The starting design was an 82-residue helical minibinder, set with its second and third helices against the ferredoxin subunit of a non-heme iron oxygenase from Acidobacteriota.

Target: MGRLIKVANKSDLESGNGLCIEVDGRAIAVFNVNGEYFALDNTCIHRGGPLGEGFVDTVNCTVQCPWHGWIYSLQTGEATFNPGSKVEKFAVLVEGEDIKVEFD

Starting design: MSEEIREKVIDIVMKIRSRKDYDRIMIELKAKAEGSPEMELIYLRVRFYAVFGLFKVAAGVSPEEIRRELEEYIDEFEPELQ

Computed backbone of the complex, before any changes:
């Protein structure tokens, strides 16, 4: 059973943005796409780039790593152009103003 | 990617100079990609390369230099795409 960790207020994360937070020594990226929230492992599989600082594509619901341009689905964590690669996706729960991530 | 498609991708990426441009062009390309393998390829490549151009615009790089750098970037990364 995972535990819910508050990672941000809704007011801290506008649509089209991401942020990174550390939970138990692990970097988690959280994103807002038109009021829907997604959480991925922050670490790009390619060379470790910070996905929470990446370009959020609200049309396609993806994030592009700022280092070497790898693109990941926010819905699944799968790399769009590198089949077989994915980052871990975490469930997000929004309670009132709080954005929470279920972390095992 | 054929040279004709490569030039179309470059031309489209060069039109993307802001987030508003990106969002508008992505909507248009996504709609055109349905049922067209050529347009789907263009769409996917513009998705991959457009952010490079946006960062260069933000850095104040001239359009002429952006185009040259974009061509080099495409040559570097295109072999890695599927």
């Amino acid at each position: 059973m995972g535990r819910l960790i508050k990672v941000a207020n809704k007011s801290d994360l506008e649509s089209g943005n991401g942020l990174c937070i550390e939970v138990d020594g692990r970097a988690i990226a959280v994103f807002n796409v038109n009021g829907e929230y997604f959480a991925l492992d922050n670490t790009c599989i390619h060379r470790g780039g910070p996905l929470g600082e990446g370009f959020v594509d609200t049309v396609n619901c993806t994030v592009q790593c700022p280092w070497h341009g790898w693109i990941y689905s926010l819905q699944t964590g799968e790399a769009t152009f590198n089949p077989g690669s994915k980052v871990e996706k975490f469930a997000v729960l929004v309670e009132g103003e709080d954005i929470k991530v279920e972390f095992d | 990617m054929s040279e004709e498609i490569r030039e179309k991708v470059i031309d489209i990426v060069m039109k993307i100079r802001s987030r508003k441009d990106y969002d508008r062009i992505m909507i248009e390309l996504k709609a055109k990609a349905e049922g067209s393998p050529e347009m789907e390829l263009i769409y996917l490549r513009v998705r991959f390369y457009a952010v490079f151009g946006l960062f260069k615009v933000a850095a104040g790089v001239s359009p002429e230099e952006i185009r040259r750098e974009l061509e080099e970037y495409i040559d570097e990364f295109e072999p890695e795409l599927q």

No laboratory measurements were made: every structure and every outcome here came from a prediction model.

Helix 2 of the binder lay along the target's strand residues Phe55, Val56 and Asp57 and its loop residue Val59. Helix 3 reached the target's Phe55, Asn60, Gln64, Gly69 and Phe81, while the binder's tail rested on target Phe81 and Pro83. Each mutant was made from the working design, meaning the best design up to that point, and compared with it. All mutations were in the binder.

## Mutant 1: Y22K and F48P

Tyr22, in helix 2, lay against target Phe55 and Asp57 and hydrogen-bonded to the latter. Phe48, in helix 3, covered target Gly69 and Phe81, and its backbone bonded to target Gln64. The pair was predicted to be strongly deleterious and was discarded. The model could no longer place the binder reliably. Two aromatic contacts were removed, and proline tends to disrupt a helix, so either mutation could have been responsible.

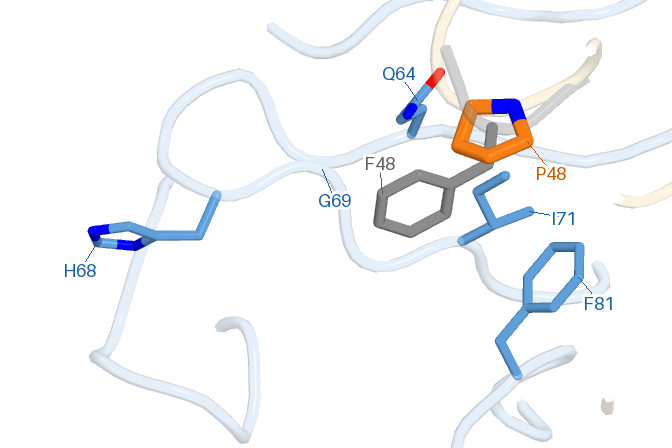
F48P laid onto the earlier design's pose near target Gln64, Gly69 and Phe81, with the old side chain gray, the new one orange and target residues blue. Here and below, any dashes link polar atoms that lie close in one sampled model; the text goes by what most predictions agree on, which may be fewer bonds.

## Mutant 2: F77W and E80L

Both positions lay in helix 4, where Phe77 grazed target His68 and Glu80 grazed target Asn82. By the model, this mutant was less likely to bind, and it was set aside. No dependable binding arrangement emerged. Such light original contacts explain little, though a bulkier ring or a new hydrophobic surface may have disturbed this end of the binder.

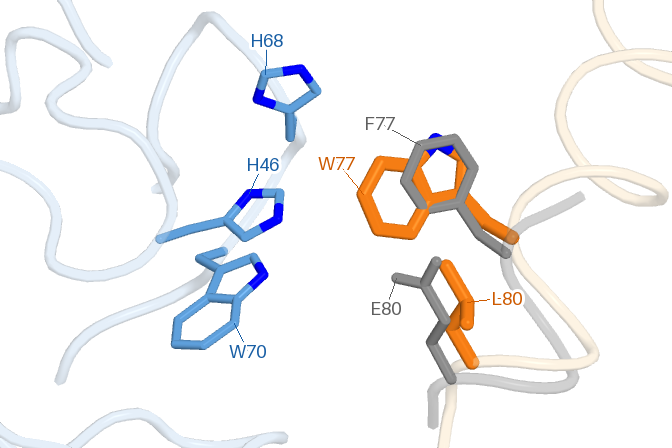
F77W and E80L with target His46, His68 and Trp70.

## Mutant 3: D23A and L81F

Asp23, in helix 2, rested on target Val59, and the tail residue Leu81 met target Phe81. Together the mutations were predicted to be deleterious, so the starting design stayed. The binder's position again became uncertain. Alanine may have covered the valine poorly, or the new ring may have crowded the target's ring, but the effects could not be separated.

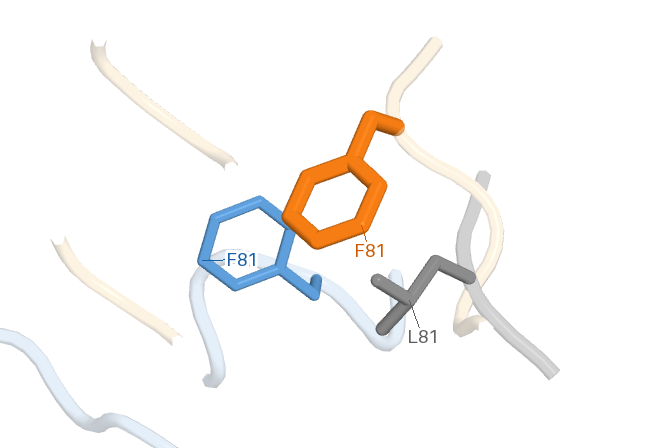
L81F laid onto the earlier design's pose beside target Phe81.

## Mutant 4: R47Q

Arg47 projected from helix 3 onto target Asn60. With glutamine there, the model found the binder far more likely to bind, and this became the working design. Gln47 settled against target Ile71. A shorter, uncharged side chain probably fitted this partly polar site better, offering methylene groups to the isoleucine while keeping a polar tip.

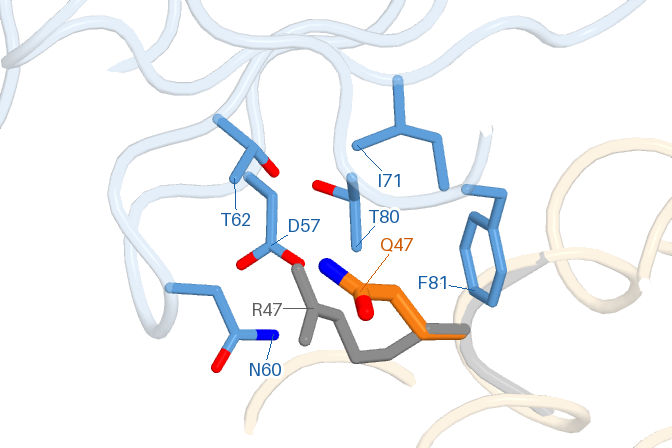
R47Q among target Asp57, Asn60, Thr62 and Ile71.

## Mutant 5: E40K

Glu40, in helix 3, had no persistent contact with the target. Reversing its charge was predicted to be neutral, and the mutation was not kept. Lys40 stayed clear of the target too, which probably explains why the charge mattered so little.

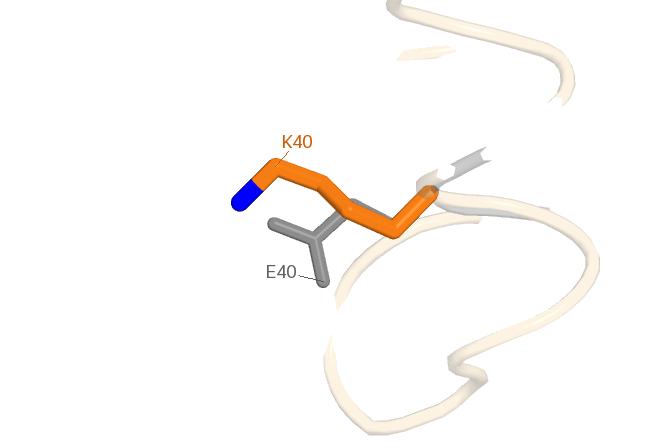
E40K, with no target residue close enough to be drawn.

## Mutant 6: R19K and S36D

Arg19, in helix 2, leaned on target Phe55 and hydrogen-bonded to the backbone of target Val56. Ser36 sat in a loop without a regular target partner. The combination was predicted to be deleterious and was dropped.

Lys19 still reached the phenylalanine but lost the hydrogen bond, and Asp36 found no partner. The binder's Asp23 also came close to target Asp57, bringing two negative charges together. Losing arginine's longer reach is a plausible cause, although R19K was not tested alone.

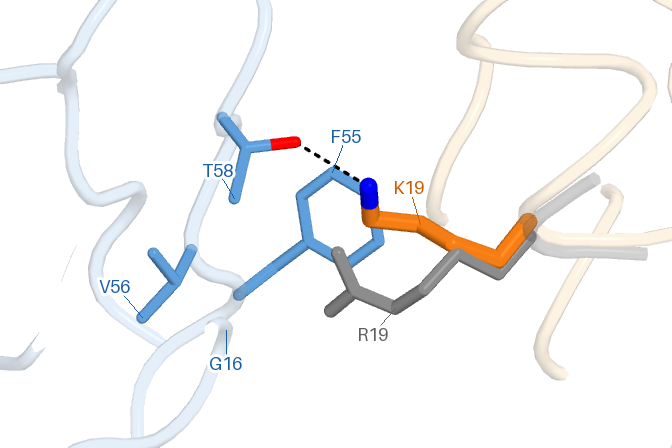
R19K beside target Phe55 and Val56.

## Mutant 7: L44F

Leu44, in helix 3, sat against target Phe81. The aromatic replacement left the binder much less likely to bind, by the model, and leucine was retained. Phe44 still met the target's ring, but the binder's Met26 lost its contact with target Val59. That distant loss suggests that a differently shaped side chain here shifted how the helices were seated.

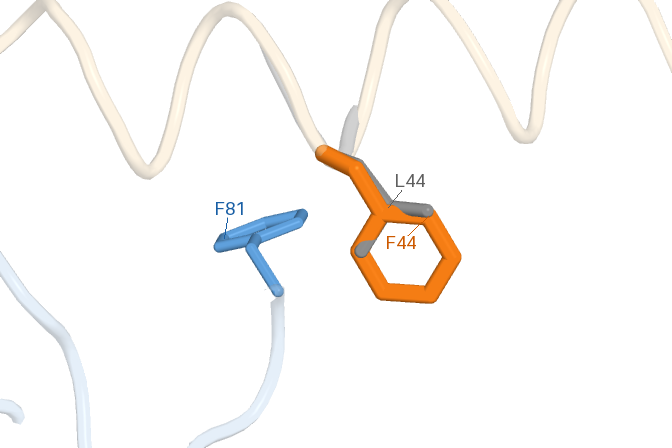
L44F next to target Phe81.

## Mutant 8: Q47I

Gln47 lay against target Ile71 in the working design. Isoleucine in its place was predicted to be strongly deleterious and was not adopted. Ile47 only brushed target Asn60, Gln64 and Ile71. Being shorter and branched close to the backbone, it probably could not reach into the site, and it had no amide to offer the polar neighbors.

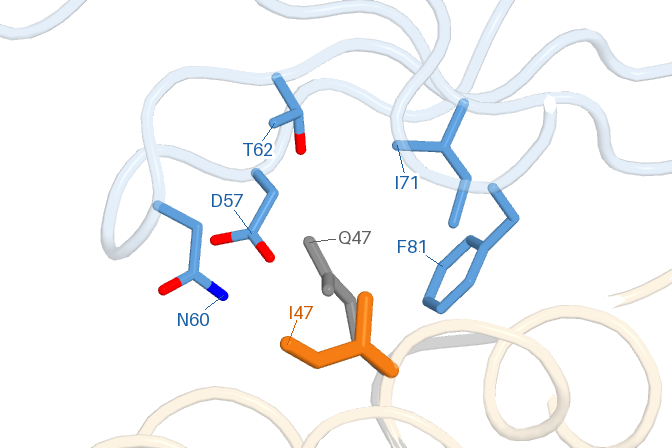
Q47I with target Asn60, Thr62 and Ile71.

## Mutant 9: D23N and V51T

Asp23 touched target Val59, while Val51, in helix 3, lay against target Phe55 and Gln64. The prediction for this pair was beneficial, and both mutations joined R47Q in the working design.

Asn23 kept the valine contact and removed a negative charge from the vicinity of target Asp57. Thr51, nearly the same shape as valine, preserved the packing and added a hydrogen bond to target Gln64. Either change could have helped, and this mutant alone could not divide the credit.

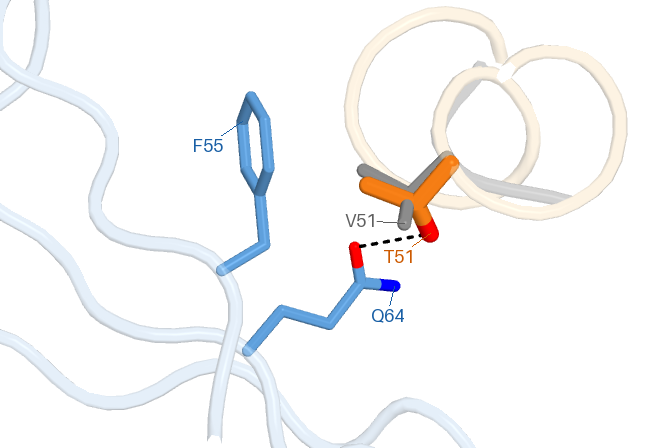
V51T beside target Phe55 and Gln64.

## Mutant 10: L44I

Leu44, the partner of target Phe81, was exchanged for its isomer. The model judged the result less likely to bind, so leucine remained. Ile44 still touched the same ring, and the contacts alone did not explain the decline. Taken with L44F, the result suggested that leucine's particular shape mattered beyond its hydrophobicity.

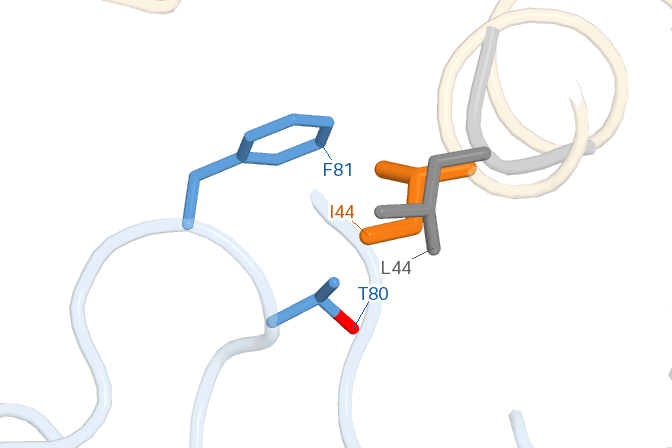
L44I with target Thr80 and Phe81.

## Mutant 11: I27L and Q47F

Ile27, in helix 2, contacted target Val59, and Gln47 contacted target Ile71. A strongly deleterious effect was predicted, and neither mutation was carried forward.

Leu27 kept its contact, while Phe47 spread across target Asn60, Thr62, Ile71 and Phe81, so touching more of the target was no guarantee of improvement. A rigid, nonpolar ring may have suited this partly polar site poorly, in line with Q47I, but a contribution from I27L could not be excluded.

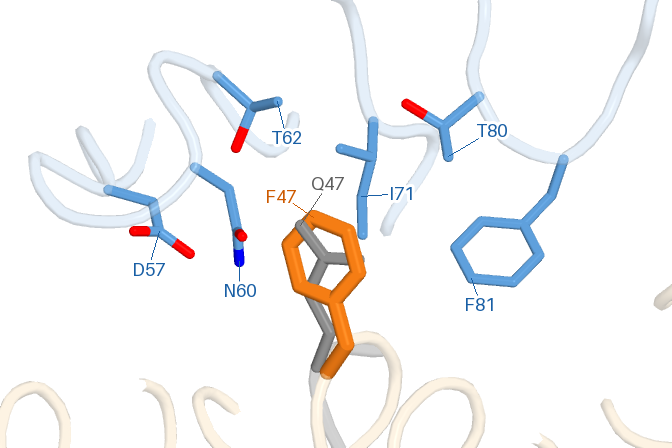
Q47F among target Asn60, Thr62, Ile71 and Phe81.

## Mutant 12: T51Q

Thr51 nestled against target Phe55 and Gln64 and hydrogen-bonded to the latter. Lengthening it to glutamine was predicted to be deleterious, and threonine stayed. Gln51 touched both residues but made no such bond. Polarity alone was apparently insufficient: threonine's compact side chain probably held its hydroxyl at the distance the target's amide required.

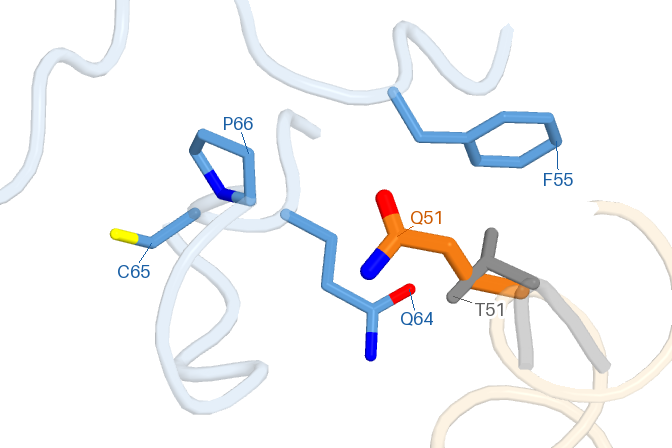
T51Q with target Phe55, Gln64 and Pro66.

## Mutant 13: Y43H

Tyr43, in helix 3, both pressed against and hydrogen-bonded to target Asn60. Histidine made the binder more likely to bind, by the model, and Y43H entered the working design.

His43 kept the hydrogen bond without the packing. Elsewhere, the binder's Lys30 gained a hydrogen bond to the backbone of target Val59, and its Gln47 gained one to target Asp57. The smaller ring may have let both helices settle more closely around this target loop.

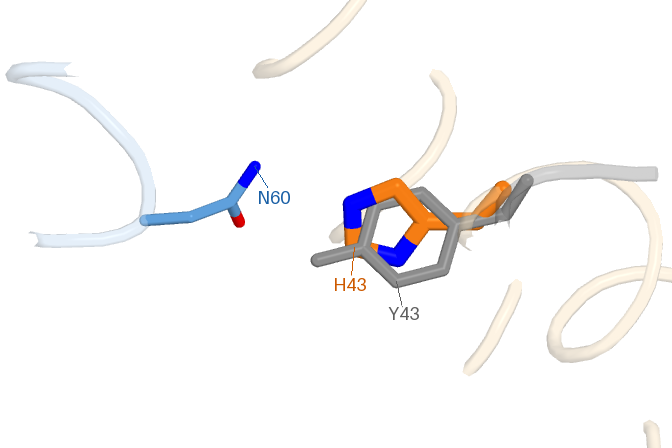
Y43H beside target Asn60.

## Mutant 14: I27T and E80I

Ile27 rested on target Val59, whereas Glu80 only skimmed target Phe81 and Asn82. The pair came out neutral in the prediction, leaving the working design unchanged. Thr27 made just a faint contact with the valine, and Ile80 had no lasting contact. Unless the mutations offset each other, neither original contact was essential, perhaps because other helix 2 residues also covered the valine.

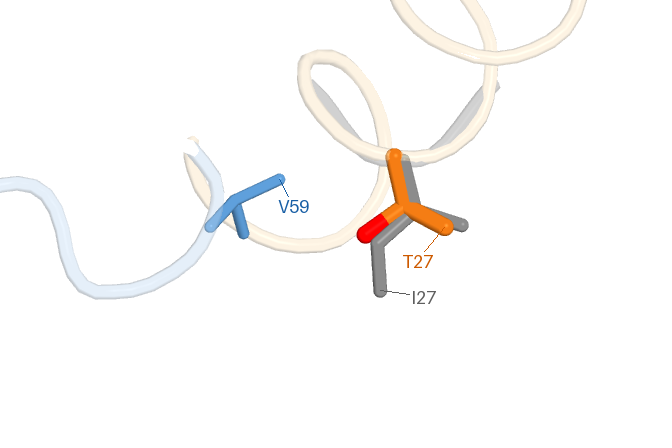
I27T next to target Val59.

## Mutant 15: Q47V and Q82Y

By now Gln47 hydrogen-bonded to target Asp57 and Thr62 and lay against target Asn60 and Ile71. Gln82, the binder's last residue, rested on target Pro83. This mutant was far less likely to bind, according to the model, and was discarded.

Val47 lost the hydrogen bonds and hardly reached target Asn60, Gln64 and Ile71. Tyr82 left the proline and merely grazed target Phe81. The resemblance to Q47I made valine a likely cause, though the tail mutation may have added to the loss.

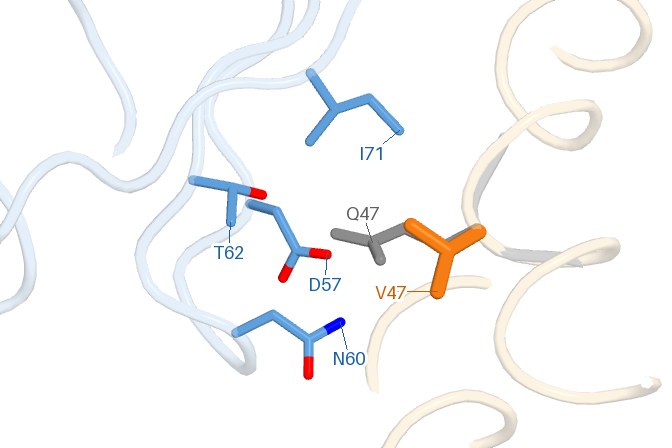
Q47V with target Asp57, Asn60, Thr62 and Ile71.

## Mutant 16: R45F

Arg45, in helix 3, had a glancing contact with target Phe81. Phenylalanine here was predicted to be neutral and was not retained. Phe45 and the binder's Pro79 both came to lie against target Phe81, but the binder's Thr51 lost its packing against target Gln64. A gain in one patch may have been cancelled by a loss in another.

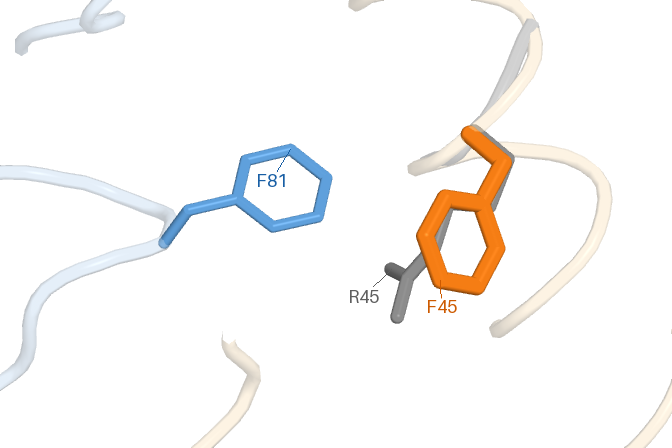
R45F beside target Phe81.

## Mutant 17: F77Y

Phe77 lightly touched target His68. Adding a hydroxyl to its ring left the binder about as likely to bind, by the model, so phenylalanine stayed. Tyr77 made fuller contact with the histidine, which suggested that packing at this edge of the interface contributed little.

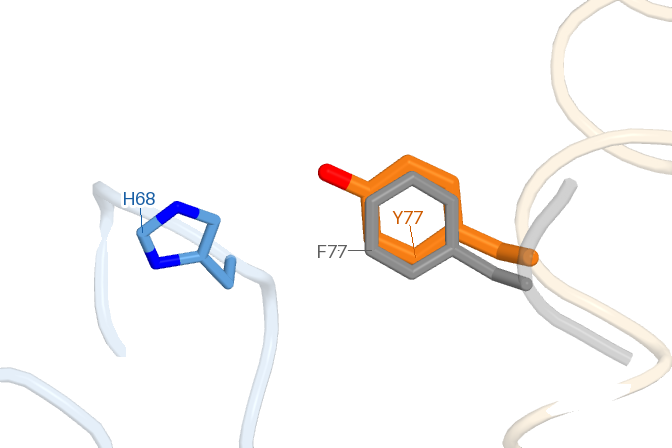
F77Y next to target His68.

## Mutant 18: N23D

Asn23, which lay against target Val59, was returned to the original aspartate. The reversion was predicted to be neutral, and asparagine was kept. Asp23 only brushed target Thr58 and Val59. Since the restored charge had no clear cost, V51T was probably the main source of the gain in mutant 9, although the binder had acquired Y43H in between.

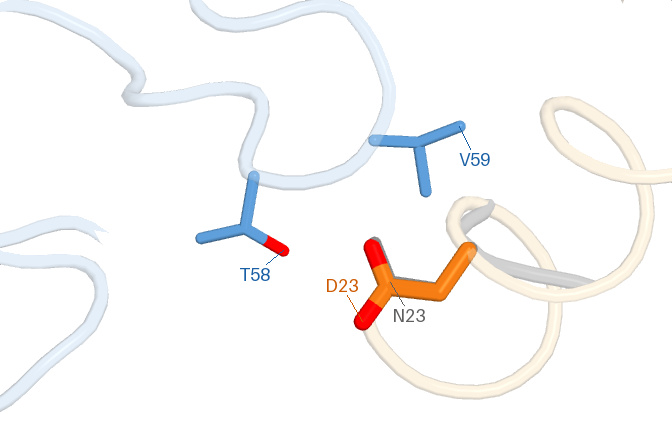
N23D with target Thr58 and Val59.

## Mutant 19: E80Q

Glu80 sat at the fringe of the interface, just touching target Phe81 and Asn82. Removing its charge had a neutral predicted effect, and the working design stood. Gln80 made no consistent target contact, in keeping with a position that contributed little directly.

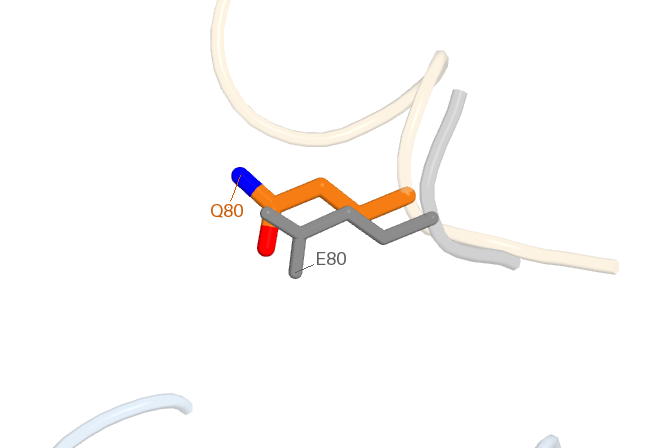
E80Q, with no target residue near enough to be drawn.

## The final design

The best design overall was mutant 13, which carried D23N, Y43H, R47Q and V51T. Its interface was confidently modelled, and it was predicted to be far more likely to bind than the starting design.

Final design: MSEEIREKVIDIVMKIRSRKDYNRIMIELKAKAEGSPEMELIHLRVQFYATFGLFKVAAGVSPEEIRRELEEYIDEFEPELQ

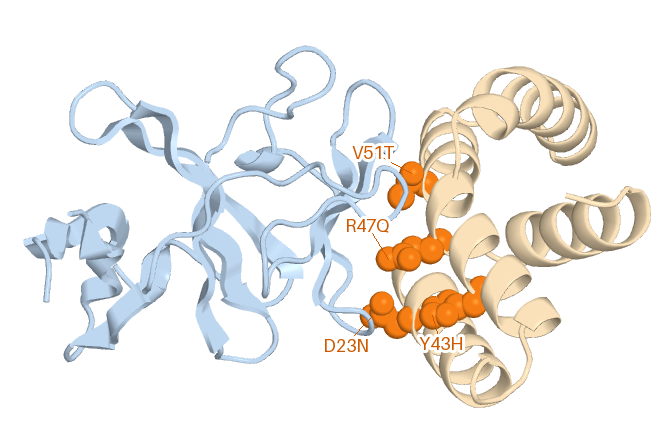
The whole final complex, with the target pale blue, the binder pale orange and the side chains that differ from the start shown as orange spheres.

## What this target wanted from a binder

The predictions favored modestly sized polar side chains along helix 3, placed among hydrophobic contacts. The clearest preference was for glutamine at binder position 47, where it bonded to target Asp57 and Thr62 and rested on target Asn60 and Ile71. Histidine at 43 suited target Asn60, and threonine at 51 combined packing against target Phe55 with a hydrogen bond to target Gln64. Target Phe81 was best served by leucine at binder position 44.

The favored design also kept the binder's Arg19, Tyr22 and Leu54 around target Phe55, its Met26 and Lys30 at target Val59, and its Phe48, Leu81 and Gln82 around target Phe81 and Pro83. These residues were changed only in pairs or not at all, so their individual importance remained uncertain. Binder positions 23, 27, 40, 45, 77 and 80 each tolerated at least one substitution without a predicted gain.

The predictions argued against arginine or hydrophobic residues at 47, phenylalanine or isoleucine at 44, and a longer side chain such as glutamine at 51. Proline within helix 3 was also suspect. Extra hydrophobic contact brought no predicted benefit by itself, and the model favored side chains whose length and shape let them pack while reaching the target's hydrogen-bonding groups.